# Designing a minibinder for the lipoyl-binding domain-containing protein of Afipia felis

Target sequence: MTDLIVQPDLWITRMLPEGIIEKWLVADGATVASDDPVVDLRIENQLRRLKSPSPGRLTIYARPNSIVEPGTVIGRVDAP

Starting binder: MKLEEAIERVRLGFREALGVEPSEVNYKVKGKIVAMVFVLEKFDEEKVKKVLESEGFSVVRMRSFYNEETKAFTVIVRAEAAPELIQ

All structures and effects described here come from computation, not from experiment.

## Mutant 1

Problem: The starting binder is the first parent sequence, meaning the best design so far. Its loop residue Glu69 forms a salt bridge with target Lys23, and Arg78, on strand 4, forms one with target Glu18. Would swapping Glu69 to Gln and Arg78 to Lys make it bind better or worse?

Solution: Worse, by prediction, so the parent stays. Neutral Gln69 only grazes target Lys23, and the shorter Lys78 rests against target Glu18 without bridging it. Binder Arg61 pairs with that glutamate instead, but apparently cannot offset two lost bridges.

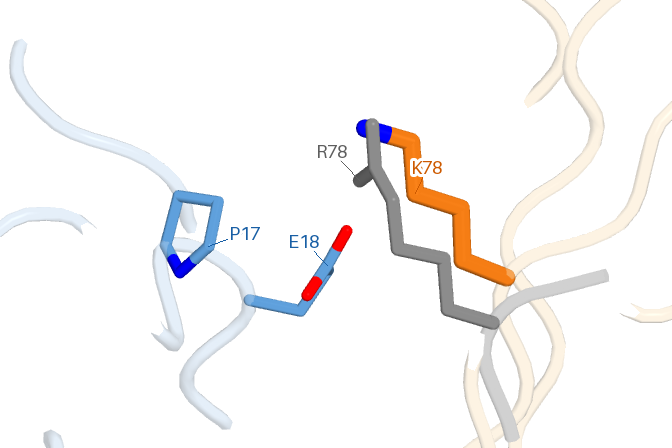
Arg78 to Lys near target Pro17 and Glu18, with the old side chain gray, the new one orange and target residues blue. Only one of the repeated predictions is pictured each time, with dashes for its possible hydrogen bonds; the description keeps to bonds found in a majority of the models.

## Mutant 2

Problem: On binder strand 1, Glu24 hydrogen-bonds to target Asn65, and Asn26 to that residue's backbone. Does swapping Glu24 to Lys and Asn26 to Gly raise, lower or preserve binding?

Solution: It lowers predicted binding sharply, and the parent is kept. No reliable pose emerges. Lysine cannot accept a hydrogen bond as glutamate does, and glycine has no side chain, so both links to target Asn65 are probably lost.

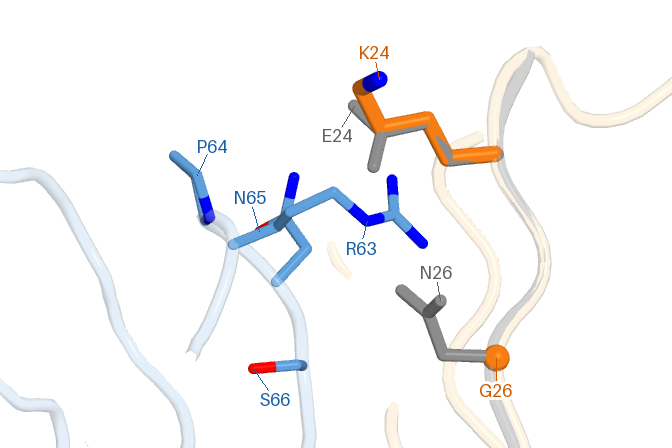
Asn26 to Gly and Glu24 to Lys, laid onto the parent's pose near target Pro64, Asn65 and Ser66.

## Mutant 3

Problem: Binder Ala35, on strand 2, and Arg78 both touch target Glu18. Binder Arg61, on strand 3, lies against target Leu16 and hydrogen-bonds to the Met15 backbone. Does swapping Ala35 to Ile, Arg61 to Gln and Arg78 to Glu reduce affinity?

Solution: Yes, predicted affinity falls, and the parent stands. The pose is uncertain. Placing an acid opposite target Glu18 may cause repulsion, although the other swaps could contribute.

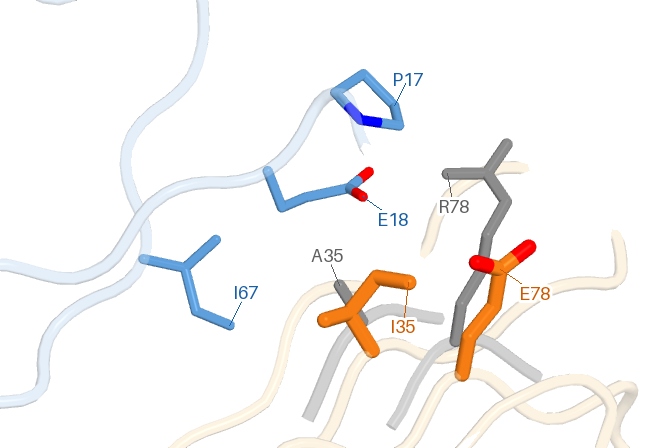
Ala35 to Ile and Arg78 to Glu near target Pro17, Glu18 and Ile67.

## Mutant 4

Problem: Binder Asn26 bonds to the backbone of target Asn65, Ala35 touches target Glu18, and Thr74, on strand 4, brushes target Ile20 and Asn65. Would swapping Asn26 to Ser, Ala35 to Tyr and Thr74 to Leu give better or worse binding?

Solution: Much worse, as modelled, so the swaps are dropped. The binder finds no convincing placement. Serine may be too short for the backbone bond, and tyrosine too bulky for alanine's space.

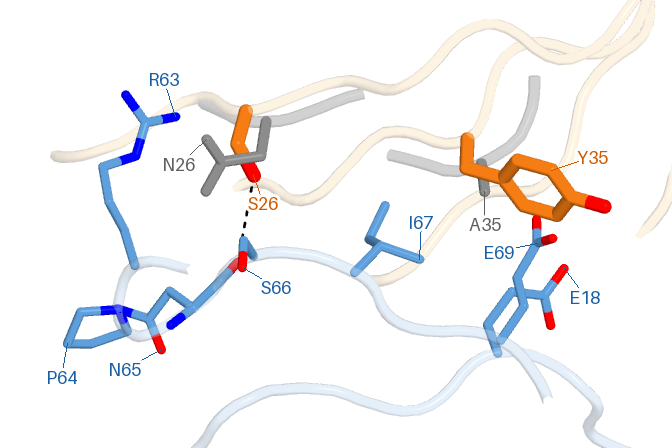
Asn26 to Ser and Ala35 to Tyr near target Glu18, Asn65 and Ile67.

## Mutant 5

Problem: Binder Tyr27, on strand 1, makes only glancing contact with target Ile67. Indicate whether Tyr27 to Val raises, lowers or preserves binding.

Solution: It roughly preserves predicted binding, and the parent remains. Valine makes the same faint contact, suggesting that the aromatic ring adds little to the interface.

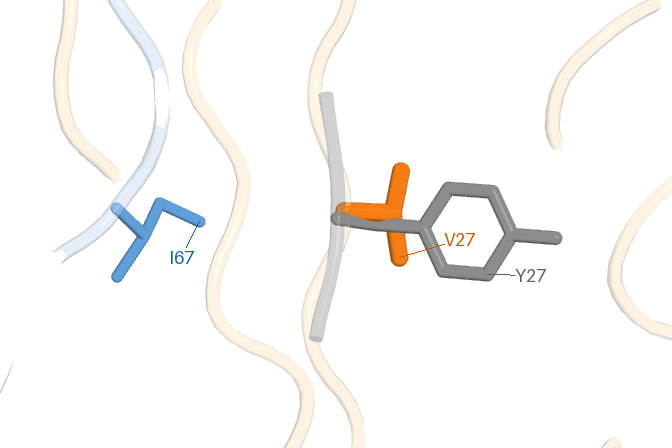
Tyr27 to Val beside target Ile67.

## Mutant 6

Problem: Binder Ile76, on strand 4, sits against target Ile20. Does Ile76 to Leu reduce affinity?

Solution: No, it raises predicted affinity greatly, and this mutant becomes the parent sequence. Leu76 reaches target Leu16 and Glu18 as well as Ile20. Nearby, binder Val37 gains contact with target Ile20, binder Phe65 shifts from Ile20 to Glu22, and the backbone of binder Ser64 bonds to target Asn45. Leucine is isoleucine's size but branches farther from the backbone, which probably fits this patch more snugly.

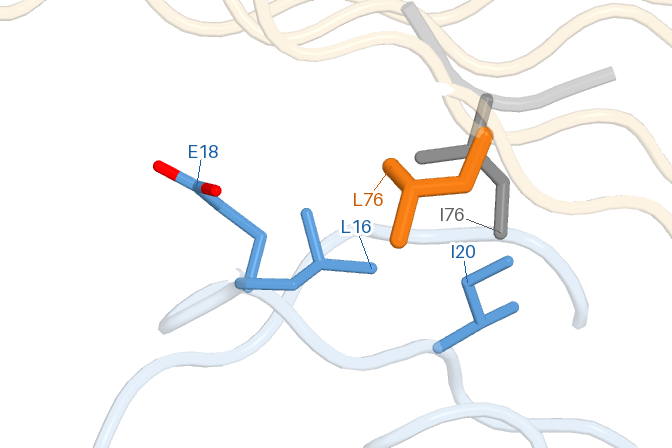
Ile76 to Leu among target Leu16, Glu18 and Ile20.

## Mutant 7

Problem: Binder Arg63, on strand 3, now rests on target Leu16 and Asn45. Binder Glu69 bridges to target Lys23, and Thr74 skims target Ile20 and Asn65. Would swapping Arg63 to Glu, Glu69 to Asp and Thr74 to Ile give better or worse binding?

Solution: Better, by prediction, and all three swaps carry forward. Glu63 keeps the contact with target Leu16 and adds a hydrogen bond to the Asn45 backbone. Asp69 retains the salt bridge, and Ile74 remains peripheral. The new bond is a plausible cause, but no swap is tested alone.

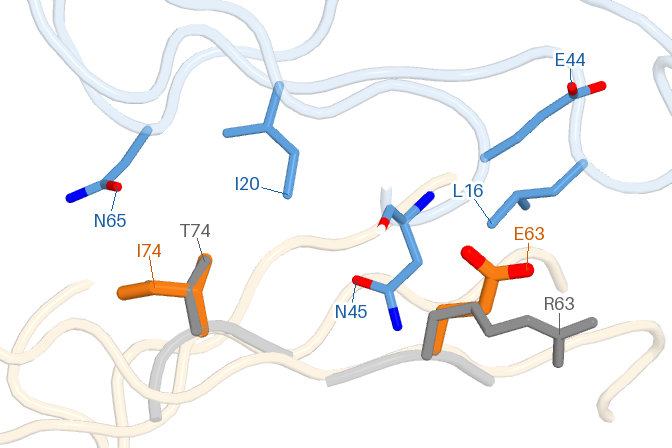
Arg63 to Glu and Thr74 to Ile near target Leu16, Ile20, Asn45 and Asn65.

## Mutant 8

Problem: Binder Lys30, on strand 1, pairs with target Glu69. Binder Val37, on strand 2, covers target Ile20 and Ile67, while Phe65, on strand 3, lies against target Glu22 and Arg42. Does swapping Lys30 to Ala, Val37 to Thr and Phe65 to Val raise, lower or preserve binding?

Solution: It lowers computed binding substantially, so the parent stays. Thr37 keeps its contacts and adds a bond to the backbone of target Asn65. However, Ala30 loses the salt bridge, Val65 hardly reaches the target, and bonds to target Ile67 and Asn45 vanish. These losses seem to outweigh the gains.

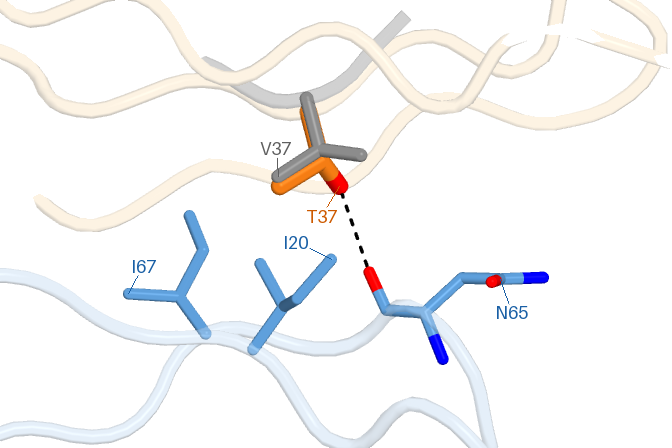
Val37 to Thr beside target Ile20, Asn65 and Ile67.

## Mutant 9

Problem: Binder Val39, on strand 2, touches target Asn65. Binder Phe65 covers target Glu22 and Arg42, and Leu76 meets target Leu16, Glu18 and Ile20. Does swapping Val39 to Ser, Phe65 to Asp and Leu76 to Lys reduce affinity?

Solution: Yes, predicted affinity drops steeply, and the parent is retained. No dependable pose results. Three hydrophobic side chains become polar or charged, probably sacrificing packing and making the surface costly to bury.

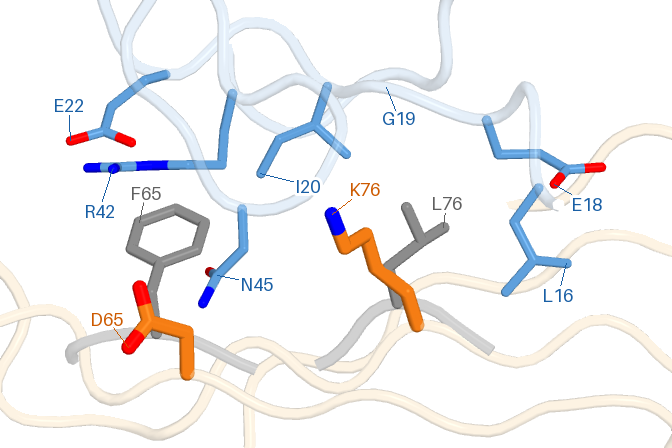
Leu76 to Lys and Phe65 to Asp near target Leu16, Ile20, Glu22 and Arg42.

## Mutant 10

Problem: Binder Arg61 lies along target Met15 and Leu16. Binder Arg78 rests on target Leu16 and Pro17 while bridging to Glu18. Would swapping Arg61 to Glu and Arg78 to Asn give better or worse binding?

Solution: Far worse, in the model, and neither swap is kept. Glu61 loses target Met15, while Asn78 loses Pro17 and offers Glu18 only a hydrogen bond. The binder's Lys28 and Lys30 find new acidic partners, but Lys28 leaves target Ile67. The arginines probably supply both reach and positive charge near target Glu18.

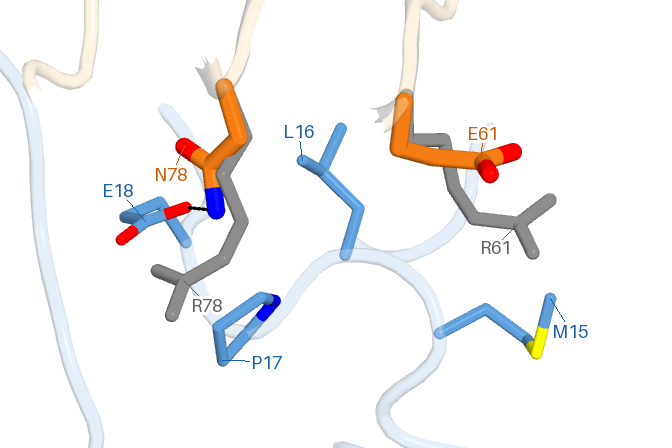
Arg78 to Asn and Arg61 to Glu beside target Met15, Leu16, Pro17 and Glu18.

## Mutant 11

Problem: Binder Val37 contacts target Ile20 and Ile67, and Arg78 pairs with target Glu18. Indicate whether swapping Val37 to Trp and Arg78 to Leu raises, lowers or preserves binding.

Solution: It lowers predicted binding markedly, leaving the parent in place. The complex cannot be modelled with confidence. Tryptophan may crowd the two target isoleucines, and leucine cannot form a salt bridge.

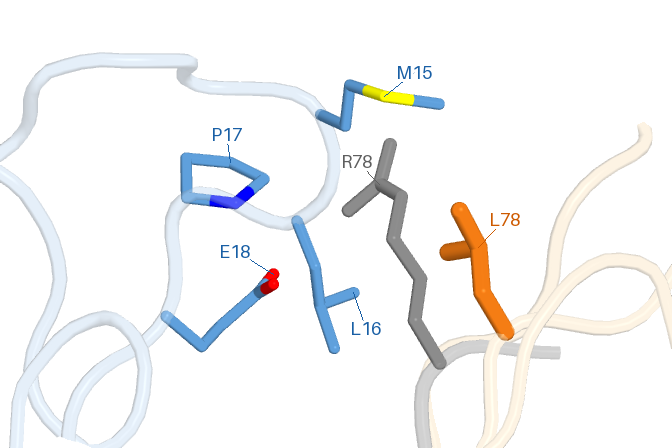
Arg78 to Leu near target Leu16, Pro17 and Glu18.

## Mutant 12

Problem: Binder Val37 touches target Ile20 and Ile67, Arg61 touches target Met15 and Leu16, and Glu63 bonds to the backbone of target Asn45. Does swapping Val37 to Met, Arg61 to Lys and Glu63 to Arg reduce affinity?

Solution: Yes, the computed reduction is large, and the parent stays. Met37 trades target Ile20 for Asn65, Lys61 loses Met15, and Arg63 lacks the Asn45 bond. The bridge to target Lys23 also disappears. The longer methionine may disturb the fit, but its share of the loss is unknown.

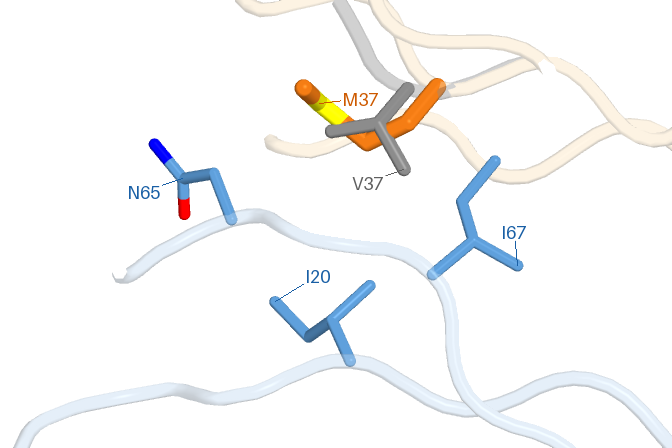
Val37 to Met beside target Ile20, Asn65 and Ile67.

## Mutant 13

Problem: Binder Lys28, on strand 1, bonds to the backbone of target Ile67, Glu63 bonds to that of target Asn45, and Phe65 spans target Glu22 and Arg42. Would swapping Lys28 to Met, Glu63 to Ala and Phe65 to Leu give better or worse binding?

Solution: Worse, by prediction, so the parent continues. Met28 touches target Ile67 and Glu69 without a hydrogen bond, Ala63 just brushes Leu16, and Leu65 keeps only Arg42. Both bonds to target Asn45 and the Lys23 bridge are gone. Nonpolar contact apparently cannot replace these links.

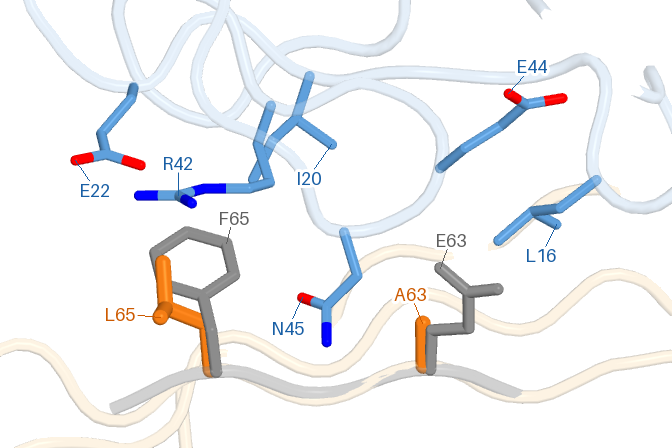
Phe65 to Leu and Glu63 to Ala near target Leu16, Glu22, Arg42 and Asn45.

## Mutant 14

Problem: Binder Tyr27 still only grazes target Ile67. Does Tyr27 to Trp raise, lower or preserve binding?

Solution: Predicted binding is about the same, and tyrosine stays. The larger ring gains no contact. Since valine is also neutral, this side chain probably lies outside the main interface.

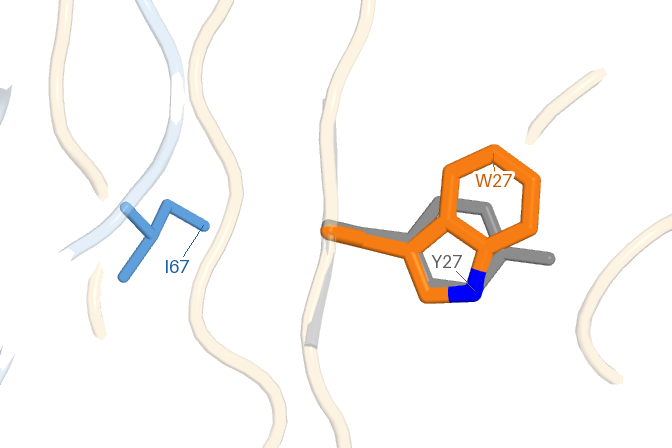
Tyr27 to Trp beside target Ile67.

## Mutant 15

Problem: Binder Leu76 nestles against target Leu16, Glu18 and Ile20. Does Leu76 to Phe reduce affinity?

Solution: Yes, predicted affinity falls a long way, and leucine is kept. Phe76 touches the same three residues, but binder Arg61 loses target Met15 and binder Ser64 loses its bond to target Asn45. The larger, rigid ring may push the neighboring strand out of position.

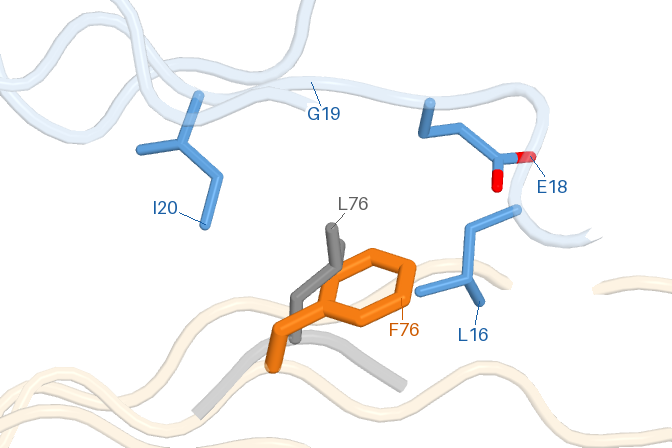
Leu76 to Phe among target Leu16, Glu18, Gly19 and Ile20.

## Mutant 16

Problem: Neither binder Thr70, in a loop, nor Val75, on strand 4, touches the target consistently. Would swapping Thr70 to Gln and Val75 to Ala give better or worse binding?

Solution: Better, as modelled, and both swaps are kept. The longer Gln70 hydrogen-bonds to target Asn65, and binder Leu76 gains contact with target Gly19. Ala75 still makes no lasting contact. The new bond may explain the gain, though an indirect effect of Ala75 is possible.

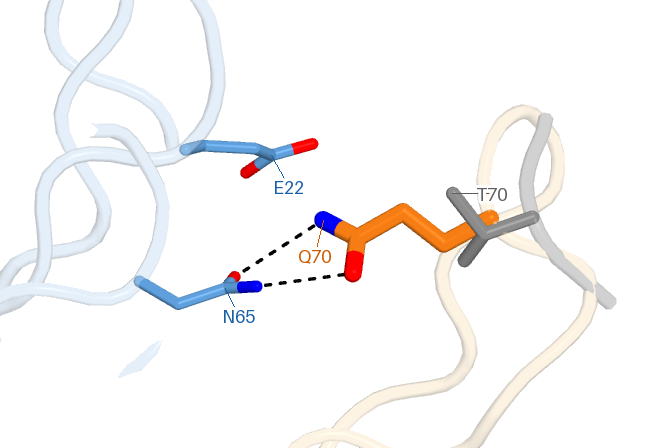
Thr70 to Gln near target Glu22 and Asn65.

## What this target wants from a binder

Mutant 16 is the best design, with a confidently modelled interface and much better predicted binding than the start. It carries Arg63 to Glu, Glu69 to Asp, Thr70 to Gln, Thr74 to Ile, Val75 to Ala and Ile76 to Leu.

Final binder: MKLEEAIERVRLGFREALGVEPSEVNYKVKGKIVAMVFVLEKFDEEKVKKVLESEGFSVVRMESFYNEDQKAFIALVRAEAAPELIQ

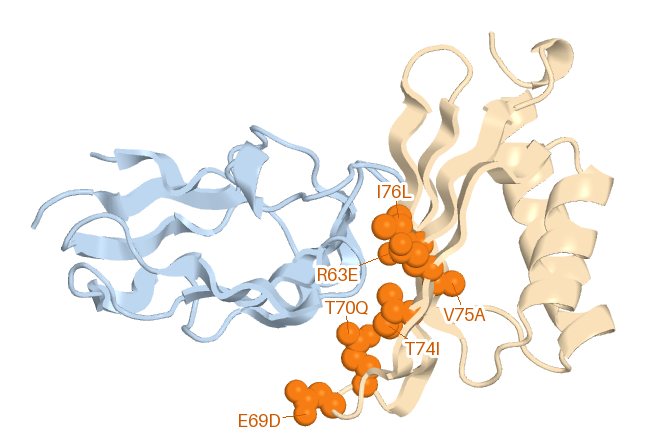
The final complex, with the target pale blue, the binder pale orange and side chains that differ from the start as orange spheres.

The predictions favor a closely fitted hydrophobic center over target Leu16, Ile20 and Ile67. Leucine at binder position 76 has the clearest support, beating both isoleucine and phenylalanine in single swaps. Binder position 27 appears tolerant. Other preferences are less certain because they rest on combined swaps or modelled contacts.

The favored binder has small nonpolar side chains at 35, 37 and 39, and an aromatic ring at 65 against target Glu22 and Arg42. Its Glu24, Asn26 and Gln70 hydrogen-bond to target Asn65, Lys28 to target Ile67, and Glu63 and the Ser64 backbone to target Asn45. Its Arg61 and Arg78 line the target's loop from Met15 to Glu18, with Arg78 bridging Glu18. A lysine at binder position 30 pairs with target Glu69, and an acid at binder position 69 with target Lys23.

The predictions argue against adding bulk at binder positions 35, 37 or 76, placing charge in the hydrophobic center, removing the positive charge opposite target Glu18, or giving up the surrounding hydrogen bonds.